The site on this DUF86 domain-containing protein poses a mixed chemical problem. Acidic side chains lie beside greasy and aromatic ones, and much of the surface is loop, with backbone groups open to hydrogen bonding. A binder has to cover the nonpolar parts without stranding the polar ones.

Target sequence: MYYVNREQIMQRLAAIPETVDAFEHLSREWDGTLLQGLAQERALHLAIESVTDVGSCLIDGFLMRDASSYSDIIEIIRDEGVIGSDLAEPLLLLVALRRPLVQEYYAWRRRELHPLTARLGPLLVQFRDEVERYLEREL

Starting binder, a 76-residue minibinder: GFEGLSPGEREAAKKELKARKAELKVILKGLFAILSALKKQPPSEQNERDIAETKRRIKEGYAALNRVVEQLRELQ

The two are predicted to dock like this:
Amino acid sequence: MYYVNREQIMQRLAAIPETVDAFEHLSREWDGTLLQGLAQERALHLAIESVTDVGSCLIDGFLMRDASSYSDIIEIIRDEGVIGSDLAEPLLLLVALRRPLVQEYYAWRRRELHPLTARLGPLLVQFRDEVERYLEREL
Amino acid sequence: GFEGLSPGEREAAKKELKARKAELKVILKGLFAILSALKKQPPSEQNERDIAETKRRIKEGYAALNRVVEQLRELQ
Repeated sequence: MYYVNREQIMQRLAAIPETVDAFEHLSREWDGTLLQGLAQERALHLAIESVTDVGSCLIDGFLMRDASSYSDIIEIIRDEGVIGSDLAEPLLLLVALRRPLVQEYYAWRRRELHPLTARLGPLLVQFRDEVERYLEREL
Repeated sequence: GFEGLSPGEREAAKKELKARKAELKVILKGLFAILSALKKQPPSEQNERDIAETKRRIKEGYAALNRVVEQLRELQ
């Protein structure tokens, strides 16, 4: 009988639709402006934090092994069957962007549409759905 | 609180809390294994008391784990 903080997880998942809207807008109407570039950086960063924060909640609540990195969070929840390998692969690419976005922000190619931006809308919806399915199955 | 800690003291506190978190997870996994074994036994008055006690210890273990997680968030 796990004591998972379902409310915390659902609260973080509730932010996903707004982020999806941002990715879909940026992908559809990319104009190469500074403003859209900054919006993309923030949207990518939000996606990283949302996914890893939800992953951390699952790791602690279901007593999975502790993660050593953001990438390890994705590996753990894949290995535990929260998400499938087809979702884990692009999410590993996503969390790898944290260093360029946060630590190497001065070298980020701000005016270019990132390939993940076009993919992340559906991927984040899939992530939410798979997490919710896991919670219903395991609780 | 953790107000008043130096950067070195904050880092040491984080390391200690991470170790406690890992230790609590091991304890809780052990309690779940005990609970699973108890549920496979035939019903008896003693078995029901052991199940209830194990569930109580699991609840207390999670309370401790949640306090450690919250303390780690405060140190971030």

All structures and outcomes here were model predictions, and none was tested by experiment.

The starting binder met the target with two helices. On the first, K21 and K25 faced the target's D60 and D66, while L28, K29 and F32 gathered around target L63. On the second, I58, K59 and Y62 lay against target Y3. Each candidate carried one or more swaps in the binder and was compared with the parent, the best design up to that point.

## Candidate 1: V69I

Binder V69, on the second helix, only grazed target D60. With isoleucine there, predicted binding was essentially unchanged. I69 rested more fully against D60, but extra hydrocarbon beside a carboxylate probably offered little. The swap was not kept.

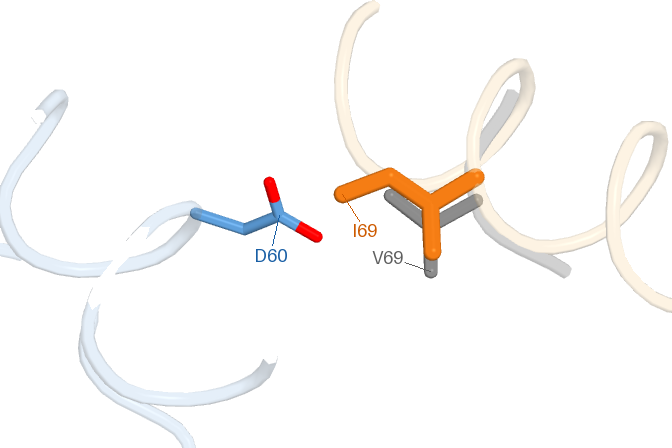
V69I beside target D60, with the old side chain in gray, the new one in orange and the target residue in blue. These views use one predicted model apiece and draw its polar contacts as dashes; the description keeps to bonds found in a majority of the models.

## Candidate 2: K29E, L65W

Binder K29 lay against target L63 and hydrogen-bonded to its backbone, while binder L65 brushed target D60 and L63. Predicted binding was sharply reduced, and the candidate could not be placed reliably on the target. Glutamate cannot donate a hydrogen bond to a backbone carbonyl as lysine can, and tryptophan may have been too broad for its slot. Either could have been responsible, and both were dropped.

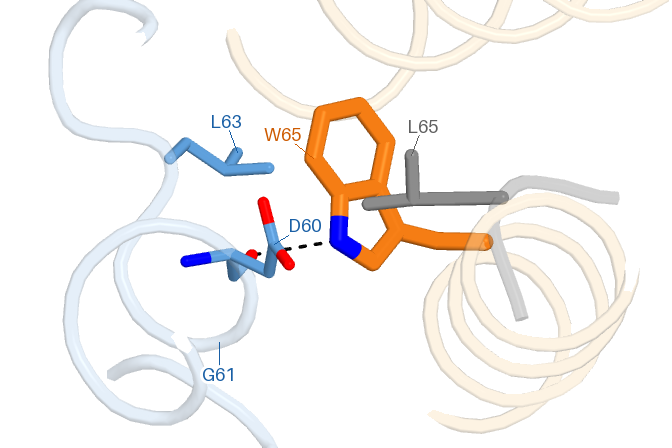
L65W with target D60, G61 and L63.

## Candidate 3: K21T, Y62F

Binder K21 formed a salt bridge with target D60 and touched D66. Binder Y62 sat among target Y2, Y3, G61 and L63, hydrogen-bonding to the G61 backbone. The modelled interface deteriorated badly, leaving no dependable binding geometry. The pair removed a charge and a hydroxyl that had each held a polar partner, so the blame could not be divided. The parent stayed.

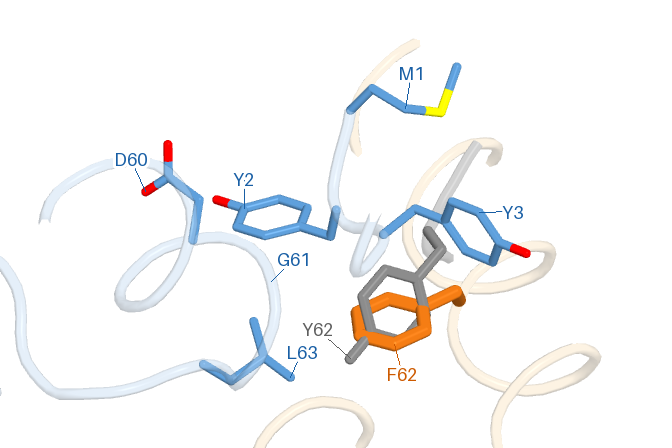
Y62F among target M1, Y2, Y3, D60, G61 and L63.

## Candidate 4: L65Y

Binder L65, on the second helix, made only glancing contact with target D60 and L63. Tyrosine here was predicted to be beneficial. Y65 lay against both residues and hydrogen-bonded to the D60 backbone, so a ring tipped with a hydroxyl seemed to suit this partly greasy, partly polar spot.

Other contacts shifted too. Binder N66 gained a hydrogen bond to the backbone of target Y3, and binder R73 a salt bridge with target D60. Binder K25 gave up its bonds to target D60 and the I59 backbone, along with its packing against D66, though it kept the salt bridge there. This candidate became the parent.

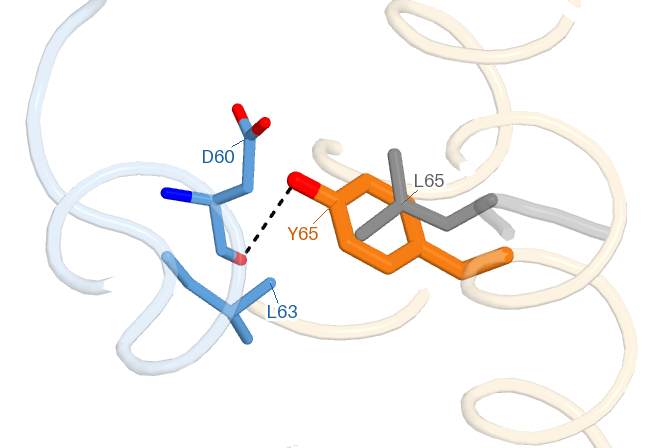
L65Y with target D60 and L63.

## Candidate 5: K39E, N66E, V69I, Q71M

Binder N66 hydrogen-bonded to the backbone of target Y3, and V69 rested on target D60. K39 and Q71 had no lasting partners. Together the swaps were expected to hurt. E66 only skimmed Y3, I69 stayed on D60, and the other two remained out of contact. Binder I58 also lost target M1, and binder R73 its bridge to D60. Losing the asparagine amide was a plausible cause, though it was not isolated. None was retained.

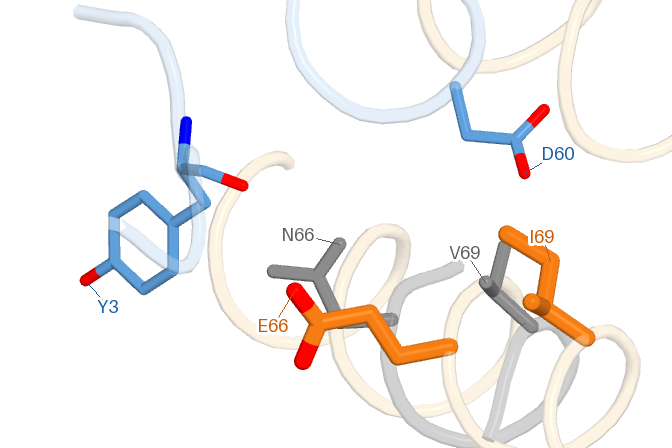
V69I and N66E with target Y3 and D60.

## Candidate 6: F32M, R73D

Binder F32 covered target M1, Y2 and L63. Binder R73 bridged to target D53 and D60, although it also sat near the like charge of target R12. Predicted binding was reduced. M32 kept Y2 and L63 but missed M1, and D73 had no stable partner. Binder I58 moved from target M1 to Y3, N66 lost its backbone bond, and K21 gained a bridge to target D66. Less nonpolar cover and the lost arginine bridges may both have contributed, and the parent stood.

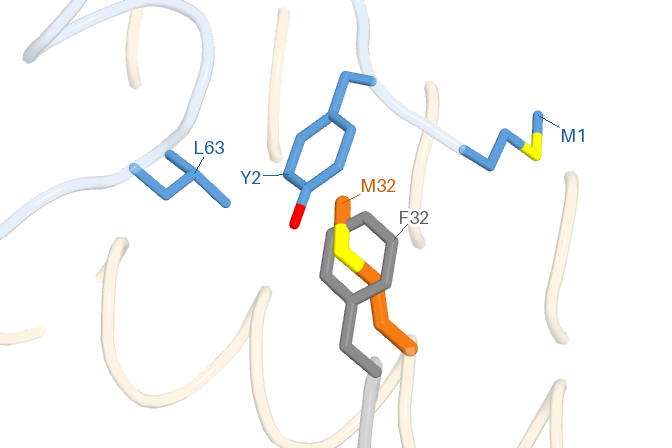
F32M with target M1, Y2 and L63.

## Candidate 7: K25A

Binder K25 lay along target L63, hydrogen-bonded to the M64 backbone and paired with D66. Trimming it to alanine was predicted to be strongly deleterious, and no trustworthy complex emerged. Lysine apparently served this loop twice over, with its hydrocarbon stem against the leucine and its amine among the oxygens. A methyl group could do neither job, and the swap was discarded.

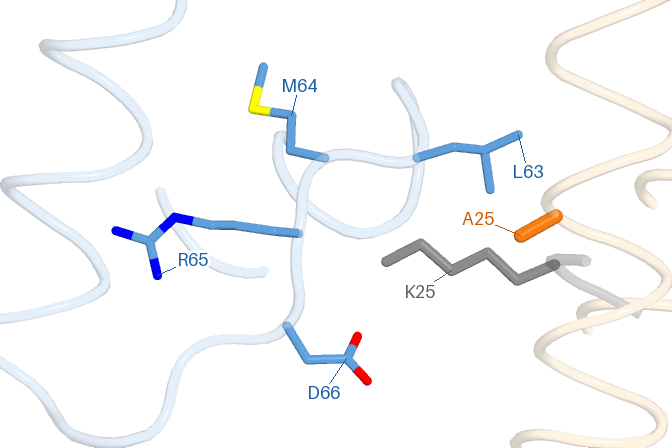
K25A beside target L63, M64, R65 and D66.

## Candidate 8: K21M

Binder K21, on the first helix, held a salt bridge with target D60. Methionine caused a large drop in predicted binding, and the binder's position became uncertain. Since methionine is about as long as lysine but neutral, the missing charge was the likely cause. K21 was retained.

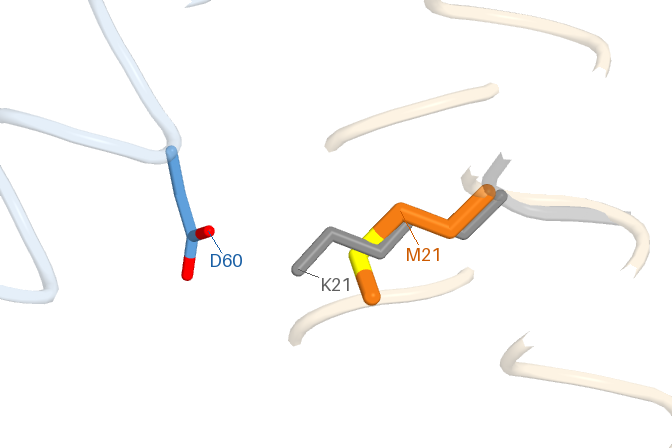
K21M near target D60, with the variant laid onto the parent's pose.

## Candidate 9: F32K, E70M

Binder F32 sat against target M1, Y2 and L63, and binder E70 just reached target Q8. The pair was expected to hurt severely, with no reliable docking left to inspect. A charge in place of a ring on a nonpolar patch was the more obvious suspect, but E70M could not be cleared. Both were set aside.

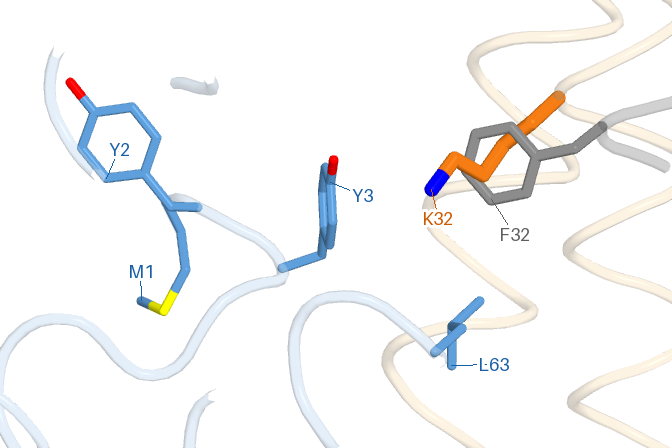
F32K with target M1, Y2, Y3 and L63.

## Candidate 10: L28I, K55E

Binder L28 touched target L63, and binder K55 touched target M1. The modelled interface improved. I28 and E55 kept those same partners, while binder K21 added a salt bridge with target D66. Isoleucine may have fitted L63 better, or glutamate may have suited the target's amino terminus, but the contacts did not settle it. Both swaps passed into the new parent.

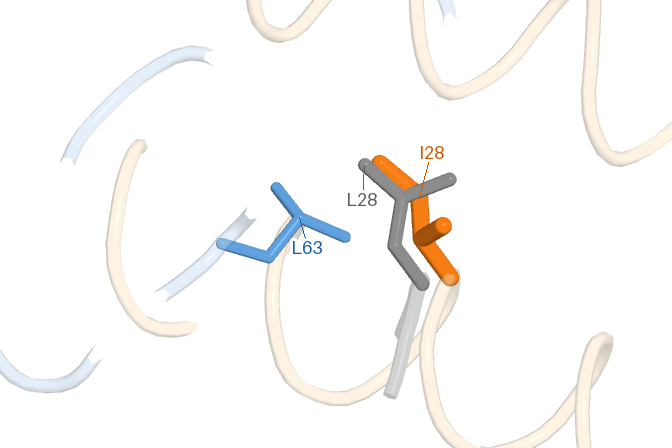
L28I with target L63.

## Candidate 11: A13V

Binder A13, early in the first helix, had no regular contact with the target. Valine was predicted to be neutral. It too stayed clear of the target, which probably explained the lack of effect, and the parent was left as it was.

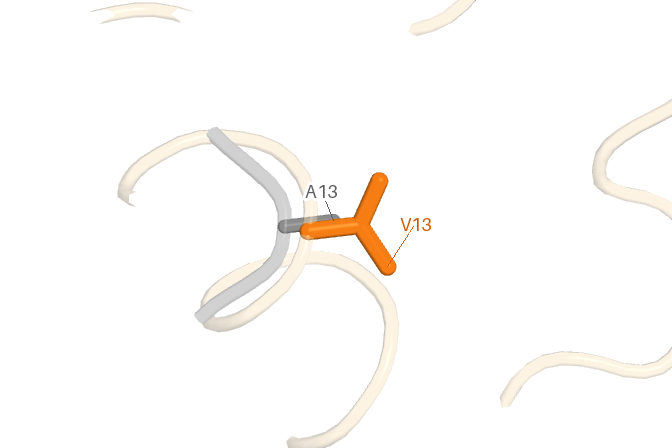
A13V, with no target residue close enough to be drawn.

## Candidate 12: F32W, E55V, E70M, R73N

Binder F32 contacted target M1, Y2 and L63, and E55 also touched M1. Binder E70 grazed target Q8, while R73 hydrogen-bonded to Q8 and bridged to D60. Predicted binding fell steeply, and no credible arrangement of the two proteins was found. A larger ring may have crowded the nonpolar patch, and asparagine could not replace a salt bridge, but no single cause could be picked out. All four were dropped.

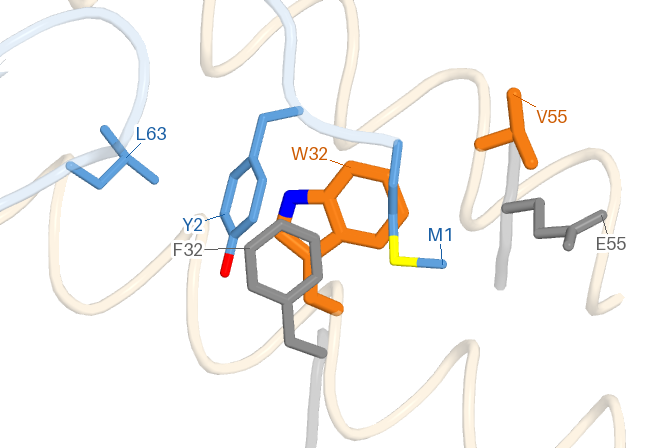
F32W and E55V with target M1, Y2 and L63.

## Candidate 13: K59E, Q71M

Binder K59 leaned on target Y3, whereas binder Q71 had no steady partner. These swaps were predicted to be deleterious. E59 still touched Y3 and M71 remained free, so the contacts did not explain the loss. Lysine may simply be a better neighbor for an aromatic ring than glutamate is. The parent was kept.

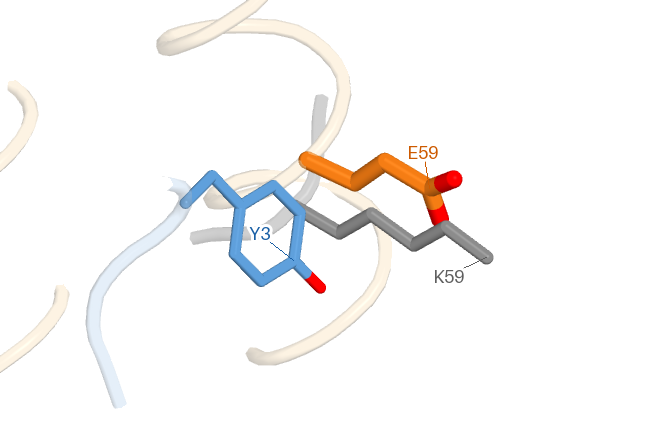
K59E with target Y3.

## Candidate 14: K21R

In this parent, binder K21 bridged both target D60 and D66. With arginine, the modelled interface deteriorated markedly. R21 held D66 but not D60, and binder E55 lost touch with target M1. Taken with K21M, this suggested that the position needed both a positive charge and the particular size of lysine to engage D60. The swap was rejected.

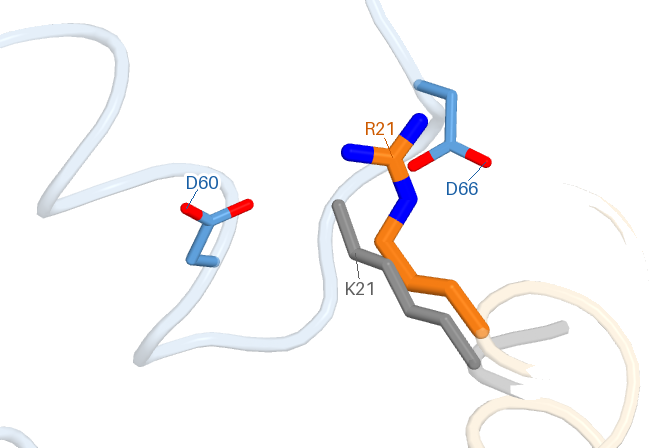
K21R with target D60 and D66.

## Candidate 15: K29P, K59A

Binder K29 touched target L63 and bonded to its backbone, and binder K59 lay on target Y3. Predicted binding was greatly reduced, and the binder no longer docked convincingly. Proline removed the amine and probably distorted the first helix, while alanine was likely too short to reach Y3. Their effects could not be separated, and neither was carried forward.

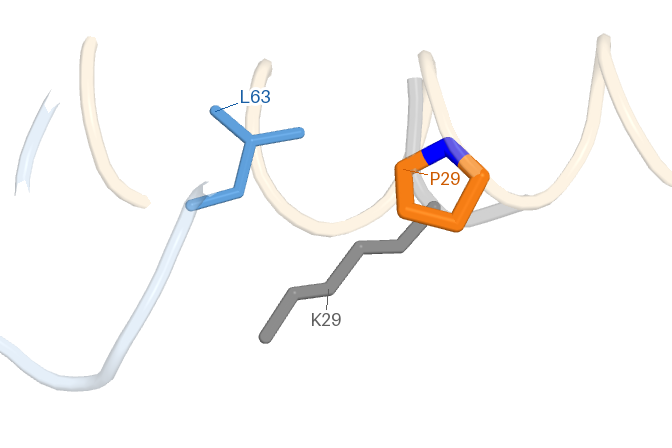
K29P with target L63.

## Candidate 16: E55D, Y62A

Binder E55 touched target M1. Binder Y62 nestled against target Y2, Y3 and L63 and bonded to the G61 backbone. The combination was predicted to be highly deleterious and gave no well-defined complex. Removing the tyrosine probably hollowed out the middle of the interface, although the shorter acid at 55 may have added to the damage. The parent remained.

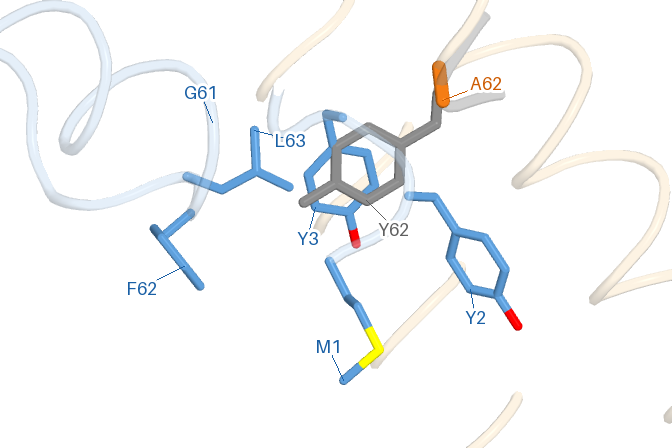
Y62A among target M1, Y2, Y3, G61, F62 and L63.

## Candidate 17: A13V, K40A, A64V, Q76R

Binder A13, K40 and A64, in the helices, and Q76, at the chain's end, all lacked persistent target contacts. Predicted binding was improved. The replacements made no steady contacts either, but binder R73 now also rested against target C57. A13V had been neutral alone, which pointed to the other swaps or the combination, perhaps acting through the binder's shape or charge. The contacts gave no clear explanation. All four entered the new parent.

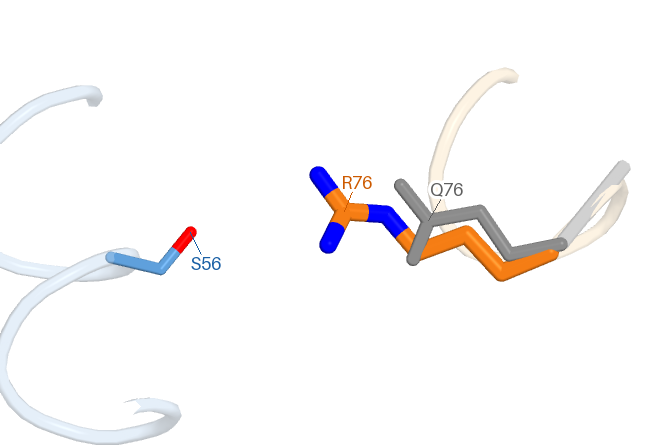
Q76R near target S56.

## Candidate 18: K25E, F32W, K39R, E70F

Binder K25 engaged target L63, the M64 backbone and D66. F32 covered target M1 and Y2, E70 hydrogen-bonded to target Q8, and K39 had no fixed partner. The set was expected to hurt greatly, and the model could not position the binder with confidence. Glutamate at 25 would face the like charge of D66, a likely cause given K25A, though the bulkier residues at 32 and 70 may have contributed. None was adopted.

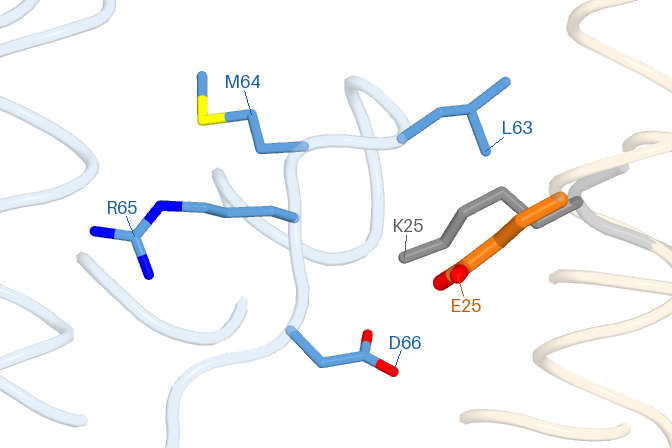
K25E beside target L63, M64, R65 and D66, with the variant laid onto the parent's pose.

## What the target wants

Candidate 17 was the best design overall, carrying A13V, L28I, K40A, K55E, A64V, L65Y and Q76R. Its predicted binding was far better than that of the start, and its interface was modelled with confidence.

Final binder: GFEGLSPGEREAVKKELKARKAELKVIIKGLFAILSALKAQPPSEQNERDIAETERRIKEGYAVYNRVVEQLRELR

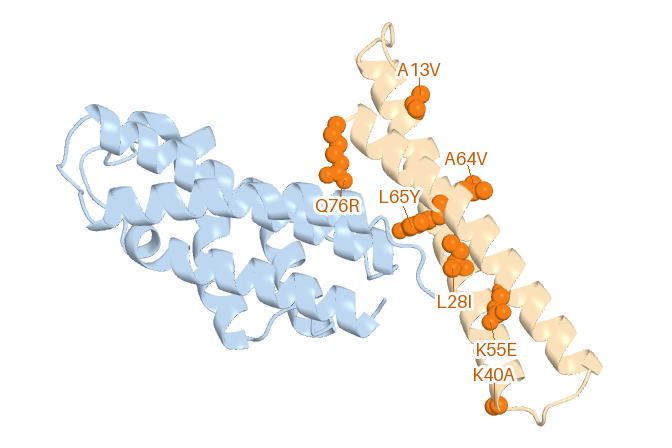
The whole final complex, with the target in pale blue, the binder in pale orange and the side chains that differ from the start as orange spheres.

The predictions favored lysines along the binder's first helix: K21 for target D60, K25 for target D66 and the M64 backbone, and K29 for the backbone of target L63. Single swaps supported K21 and K25 most directly, and even arginine was a poor substitute at 21. Beside them, binder I28 and F32 supplied nonpolar cover for target L63, M1 and Y2.

On the second helix, the predictions favored tyrosines at 62 and 65, each pairing ring contact with a hydrogen bond to the target's backbone, at G61 and D60 respectively. L65Y was the only gain traced to a single swap. Around them, binder E55 and I58 met target M1, K59 and N66 met Y3, E70 met Q8, and R73 met C57 and D60.

The models disfavored removing or reversing the positive charges facing the target's acidic patch. Every candidate that replaced binder K29, F32, K59, Y62 or R73 also had weaker predicted binding, although those swaps always came with others. Extra bulk alone, at binder position 13 or 69, brought no predicted benefit.